The target is an Hpt domain-containing protein from Rhodobacterales.

Target sequence: MAPTETYEQRVAATRKRFIEGMPERLQAVADALRETDGADPRETKARKVHRMLHDLAGNAAMLEYAEIEDRLRKGLRVAEDADESSAPLSTDDIRIIETALADARSVTEEI

Starting binder sequence: GIESFSKEELKFAMKSVGLVLQELFNEGKASKESVKDSLDEIYDEESAKKFKEVLDVFYKKNGGDLKKVYYDLIDQIKKL

The two are predicted to dock like this:
């Protein structure tokens, strides 16, 4: 079981797309944090933010961007706790998530 | 089964399935069938067969939910 040129090319392309798309994806989480609680009856703000951060951290993990993953998981932890508790994101939760997003952006820019 | 894979073989198979899943989720095309098709495109017949076995095990384990498969793969890879 050895990788092919196609596999290595797909990994490199996926890693590049991930890094290039990070500013937009991080901004989308920041935008979701600014949404009014209860504006969407299908999904709470905490659940939306939890899902977005979970997807982003998972993608970083799969692509072996450990420092990006680590920064995102600090925000993910508080979003997950709020979502699983059926609680709104507190002011402190929002601050922690915003810091995680800024840190992930800074790490991404160094790549 | 997959219990006969070496640690390195199992880790590589899980990474290959996970990468294909990530790409297909990004394109909005993820299905059990599309993952298998992509594995056939990338790998020779013998390797693709083994990687599909890994997919099938995780698919059954996670009740056919490809998102759960993806995160289960991430967790298992970190443990190896």
């Amino acid at each position: 079981m050895a990788p092919t040129e196609t596999y290595e090319q797909r990994v490199a392309a996926t890693r590049k797309r991930f890094i290039e798309g990070m500013p937009e994806r991080l901004q989308a989480v920041a935008d979701a944090l600014r949404e009014t609680d209860g504006a969407d009856p299908r999904e709470t703000k905490a659940r939306k933010v939890h899902r977005m951060l979970h997807d982003l951290a998972g993608n970083a993990a799969m692509l072996e961007y450990a420092e990006i993953e680590d920064r995102l998981r600090k925000g993910l932890r508080v979003a997950e706790d709020a979502d699983e508790s059926s609680a709104p994101l507190s002011t402190d939760d929002i601050r922690i998530i915003e810091t995680a997003l800024a840190d992930a952006r800074s790490v991404t820019e160094e790549i | 089964g997959i219990e006969s894979f070496s640690k390195e073989e199992l880790k590589f198979a899980m990474k290959s399935v996970g990468l294909v899943l990530q790409e297909l989720f990004n394109e909005g095309k993820a299905s059990k069938e599309s993952v298998k098709d992509s594995l056939d495109e990338i790998y020779d017949e013998e390797s693709a067969k083994k990687f599909k076995e890994v997919l099938d095990v995780f698919y059954k384990k996670n009740g056919g939910d490809l998102k759960k498969v993806y995160y289960d793969l991430i967790d298992q890879i970190k443990k190896l």

Every structure and effect described here is a computed prediction, not a measurement.

The first trial makes the substitution E41I in the binder's second helix, where E41 only grazes the target's R10. Would you estimate that it improves, impairs or maintains binding?

It is predicted to impair binding, so the starting design remains the running best. I41 makes no lasting contact with the target, and the binder's L19 loses touch with the target's T14. The glutamate may offer a useful negative charge near the arginine, even with little direct contact.

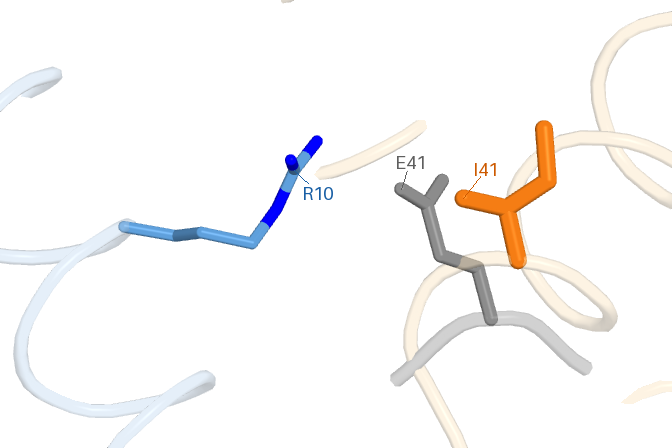
E41I beside the target's R10, with the old side chain in gray, the new one in orange and target residues in blue. Only one of the repeated predictions is pictured each time, with dashes for its possible hydrogen bonds; some don't hold up in repeat predictions, and the text doesn't count them.

In the binder's first helix, S16 just brushes the target's Y7. In your opinion, does S16N push affinity up or down?

Far up, the prediction says, and S16N joins the running best. N16 rests against Y7, probably because the larger amide side chain reaches an aromatic ring that serine can hardly touch.

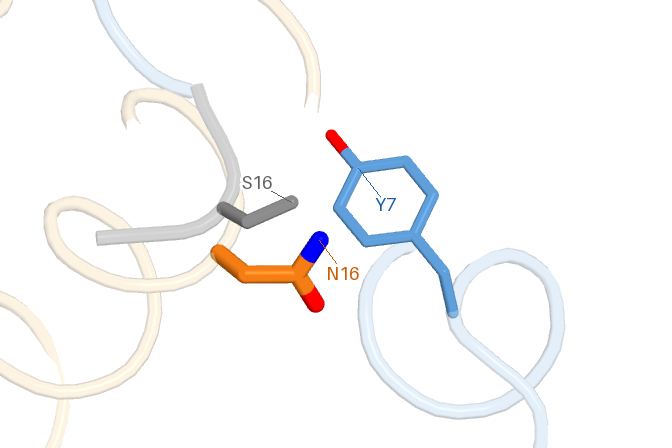
S16N next to the target's Y7.

Y70, in the binder's fourth helix, lies against the target's G58 and M62 and hydrogen bonds to its N59. Is Y70Q favourable or unfavourable for binding?

Unfavourable, as modelled, so Y70 stays. Q70 manages only a glancing contact with N59, while the binder's Q22 shifts from the target's L63 to M62. Glutamine can form hydrogen bonds, but it presumably cannot replace a broad ring lying over the surface that a glycine leaves open.

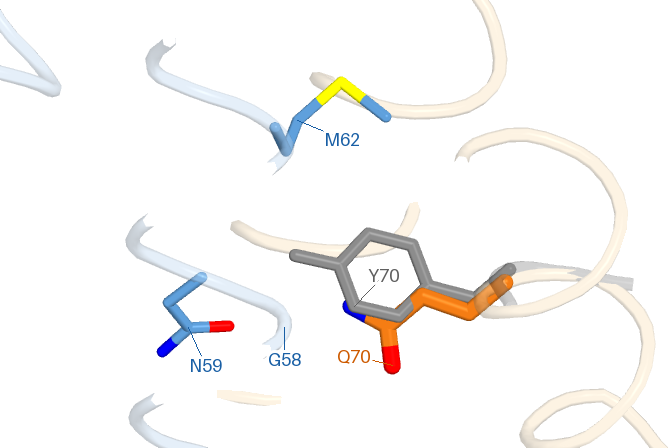
Y70Q with the target's G58, N59 and M62.

The binder's L19, in the first helix, nestles among the target's Y7, R10, V11 and T14. Do you expect L19G to improve, impair or maintain binding?

It greatly impairs predicted binding and is dropped. The variant cannot be placed reliably on the target, so there are no new contacts to read. Glycine removes the whole nonpolar side chain, which likely empties this patch, and it may also loosen the helix.

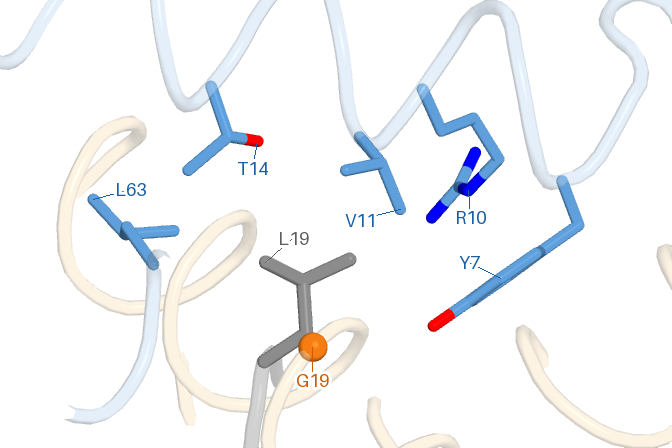
L19G among the target's Y7, R10, V11, T14 and L63.

One helical turn away, the binder's K15 leans on the target's Y7 and forms a salt bridge with its E64. Which way do you think K15R moves affinity?

Far down in this prediction, and the running best keeps lysine. R15 retains Y7 and the salt bridge, and it also presses against E64 and hydrogen bonds to the backbone of the target's M62. These contacts do not explain the loss.

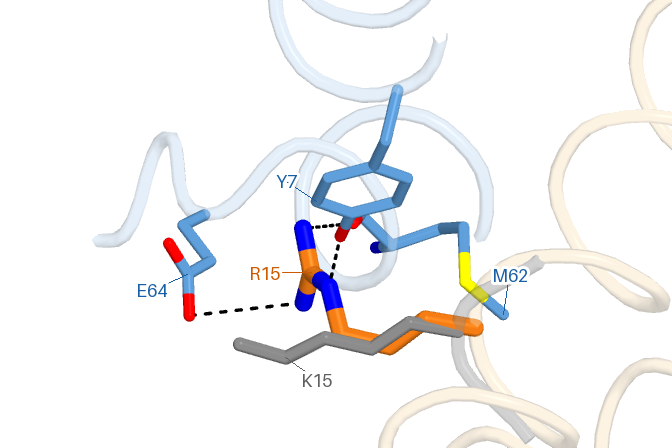
K15R with the target's Y7, M62 and E64.

G18, in the binder's first helix, scarcely reaches the target's M62. Would you call G18A favourable or unfavourable?

It is computed to be strongly unfavourable for binding here, and it is not kept. The new methyl group meets M62, but the binder's I77 loses its contact with that methionine, while the binder's Y43 gains a hydrogen bond to the target's R10. This mix offers no clear reason for so large a drop.

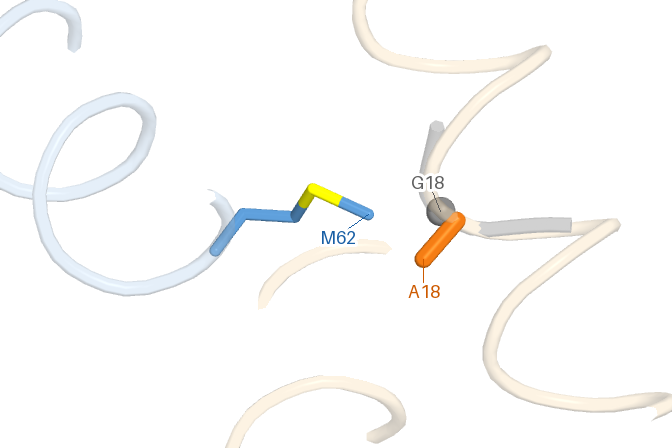
G18A beside the target's M62.

Return to the binder's Y70, which covers the target's G58 and M62 and hydrogen bonds to N59. Does Y70L improve, impair or maintain binding?

The prediction is a severe impairment, so tyrosine is retained. L70 only skims M62, and the binder's Q22 again trades the target's L63 for M62. Since neither polar glutamine nor nonpolar leucine stands in for it, tyrosine seems to supply a combination of reach, flat surface and hydrogen bonding.

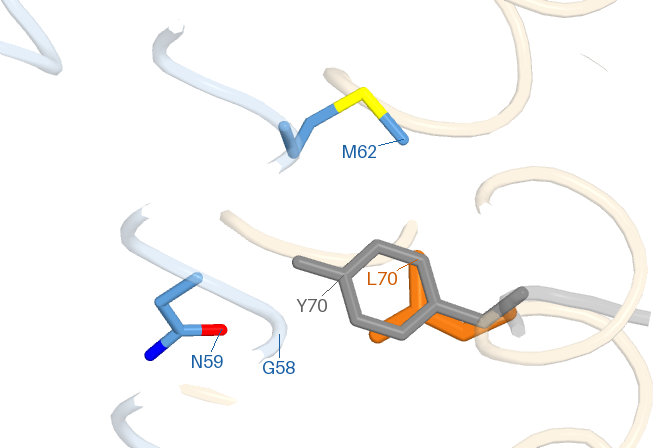
Y70L with the target's G58, N59 and M62.

K15V replaces the binder's lysine that touches the target's Y7 and pairs with its E64. Would you say affinity goes up or down?

Sharply down, by prediction, and K15 stays. No dependable bound arrangement emerges. Valine is short and uncharged, so it cannot make the salt bridge, and its branching close to the backbone may also suit the helix poorly. Charge alone seems insufficient, though, since arginine also fares badly in this background.

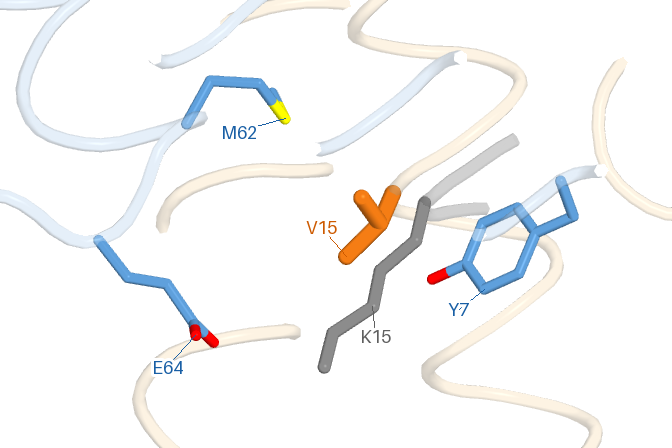
K15V near the target's Y7, M62 and E64.

In the binder's fourth helix, Y71 sits against the target's H54 and hydrogen bonds both to that residue's backbone and to the neighbouring D55. Is Y71H favourable or unfavourable for binding?

Favourable, as computed, and the running best now carries S16N+Y71H. H71 lies against H54 and hydrogen bonds to it, giving up the bond to D55, while the binder's Y70 gains a hydrogen bond to the backbone of the target's G58. The smaller ring may let this helix settle more snugly.

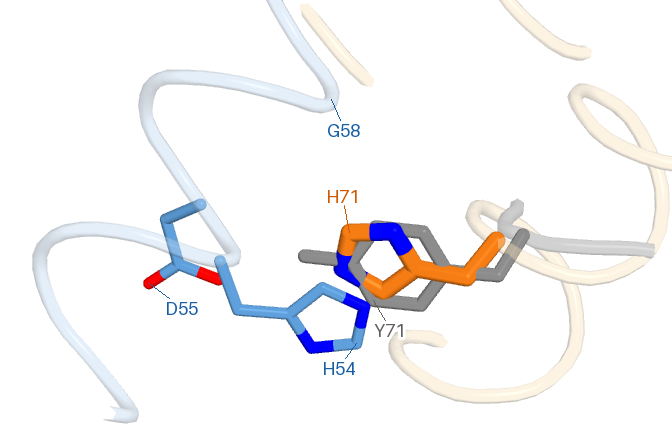
Y71H with the target's H54, D55 and G58.

The binder's V20, in the first helix, makes only faint contact with the target's R10. What is your estimate for V20T: improved, impaired or maintained binding?

Predicted binding improves, making S16N+V20T+Y71H the running best. T20 hydrogen bonds to R10. Elsewhere, the binder's F12, Q22 and Y43 gain contacts with the target's T4, M62 and P3, respectively. Threonine keeps roughly the shape of valine but exchanges a methyl for a hydroxyl, which probably makes it a better neighbour for arginine.

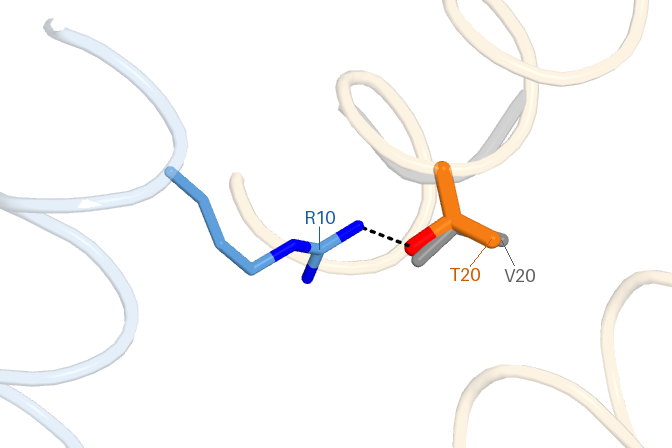
V20T beside the target's R10.

L19D changes the binder's leucine that lies among the target's Y7, R10, V11 and T14. In your view, does it raise or lower affinity?

It lowers predicted affinity by a wide margin and is set aside. The variant's position on the target is too uncertain to assign contacts. Although aspartate could in principle pair with R10, losing the nonpolar packing and burying a charge beside Y7 and V11 likely cost much more.

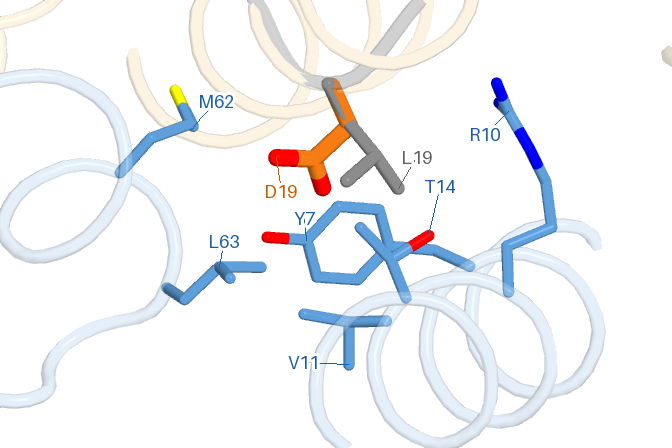
L19D, laid onto the earlier design's pose, with the target's Y7, R10, V11, T14, M62 and L63.

G18A is now tried on a running best that includes T20 and H71, where the binder's G18 still only grazes the target's M62. Is it favourable or unfavourable in this setting?

Neither; it looks neutral in the prediction, and G18 stays. A18 again meets M62. The binder loses the salt bridge from K15 to the target's E64, the contact of Q22 with M62, and the hydrogen bond from Y70 to the target's G58 backbone. The contacts do not show why the earlier penalty has gone, but the effect appears to depend on the rest of the design.

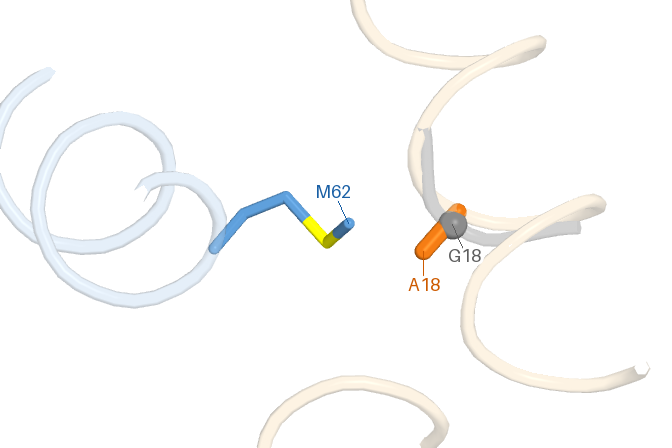
G18A and the target's M62.

S47, in the binder's third helix, lightly touches the target's P3. Should S47V improve, impair or maintain binding?

It is expected to maintain binding, and the running best is unchanged. V47 makes fuller contact with P3, but a small nonpolar contact so near the start of the target chain may simply contribute little.

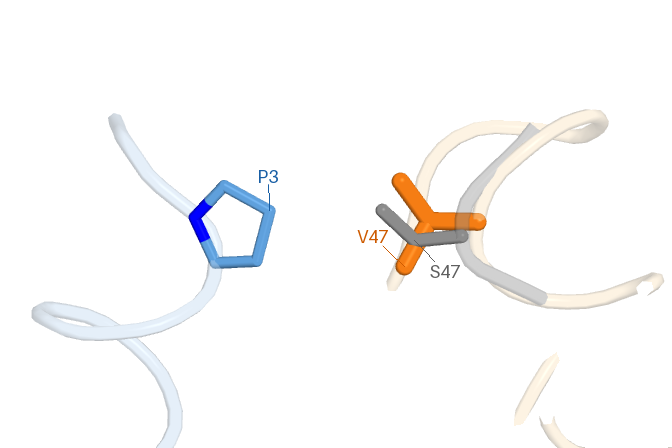
S47V next to the target's P3.

In the running best, the binder's K15 now touches the target's M62 as well as Y7, and still pairs with E64. Does K15R push affinity up or down here?

In neither direction, the prediction suggests, so lysine remains. R15 keeps Y7 and the salt bridge, but both it and the binder's Q22 lose contact with M62. A long, positive side chain may be enough in this background, although it was not earlier, and arginine brings no gain in either trial.

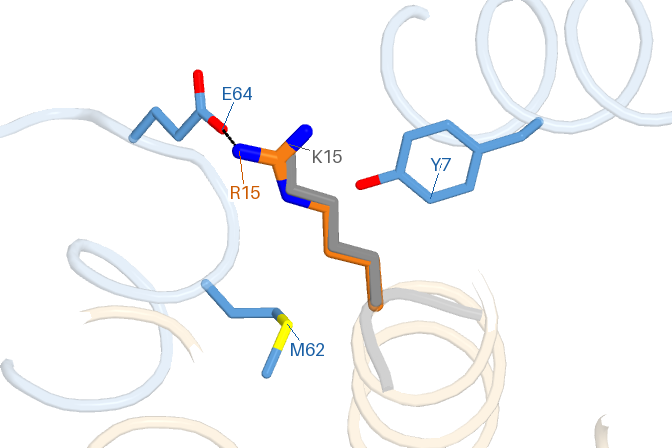
K15R alongside the target's Y7, M62 and E64.

The binder's L19 still sits against the target's Y7, R10, V11 and T14. Is L19S favourable or unfavourable for binding?

Highly unfavourable, as computed, so the running best keeps leucine. The prediction settles on no trustworthy complex. Serine is small and polar and, like glycine and aspartate, probably lacks the nonpolar bulk to fill this patch.

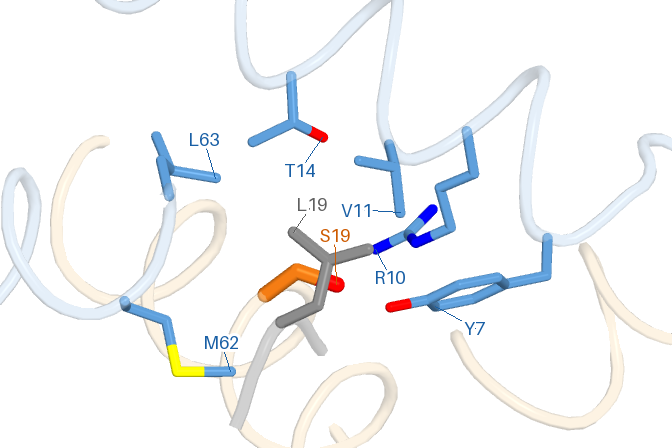
L19S with the target's Y7, R10, V11, T14, M62 and L63.

The binder's Q22, in the first helix, rests against the target's N59, M62 and L63. Would you judge that Q22L improves, impairs or maintains binding?

Modelled binding is about the same, and Q22 is kept. L22 touches the same residues, while the binder's Y70 loses its hydrogen bonds to the backbone of the target's G58 and N59. A more nonpolar partner for M62 and L63 may roughly offset that loss.

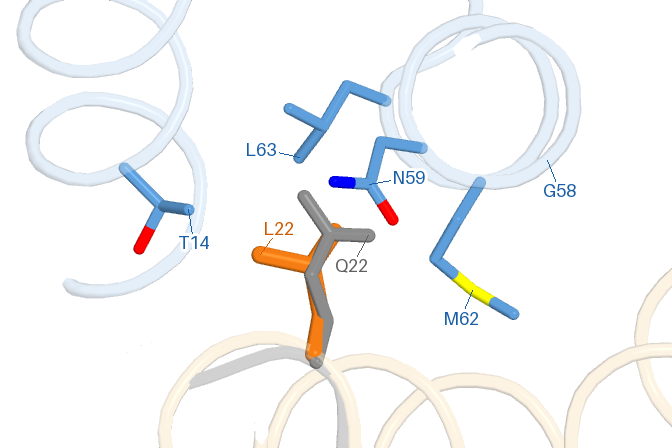
Q22L with the target's T14, G58, N59, M62 and L63.

The best design overall carries S16N+V20T+Y71H and is predicted to bind far better than the starting design, with a confidently modelled interface.

Final binder sequence: GIESFSKEELKFAMKNVGLTLQELFNEGKASKESVKDSLDEIYDEESAKKFKEVLDVFYKKNGGDLKKVYHDLIDQIKKL

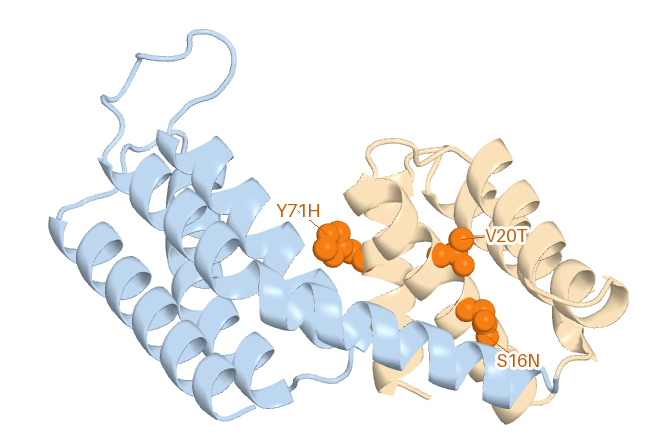
The whole final complex, with the target in pale blue, the binder in pale orange and the side chains that differ from the start as orange spheres.

Against this target, the predictions favour an interface carried mainly by the binder's first and fourth helices. The first needs nonpolar leucine at 19 against the target's Y7, R10, V11 and T14, and does best with lysine at 15 near E64, asparagine at 16 against Y7, and a threonine hydroxyl at 20 for R10. The fourth does best with tyrosine at 70, covering the target's G58 and M62 while hydrogen bonding to N59, and with the smaller histidine ring at 71 beside the target's H54.

The predictions argue against small or polar residues at binder position 19, glutamine or leucine at 70, valine at 15 and isoleucine at 41. K15R and G18A are neutral at best and very costly in one background, while the extra nonpolar surface of Q22L or S47V is tolerated without predicted gain.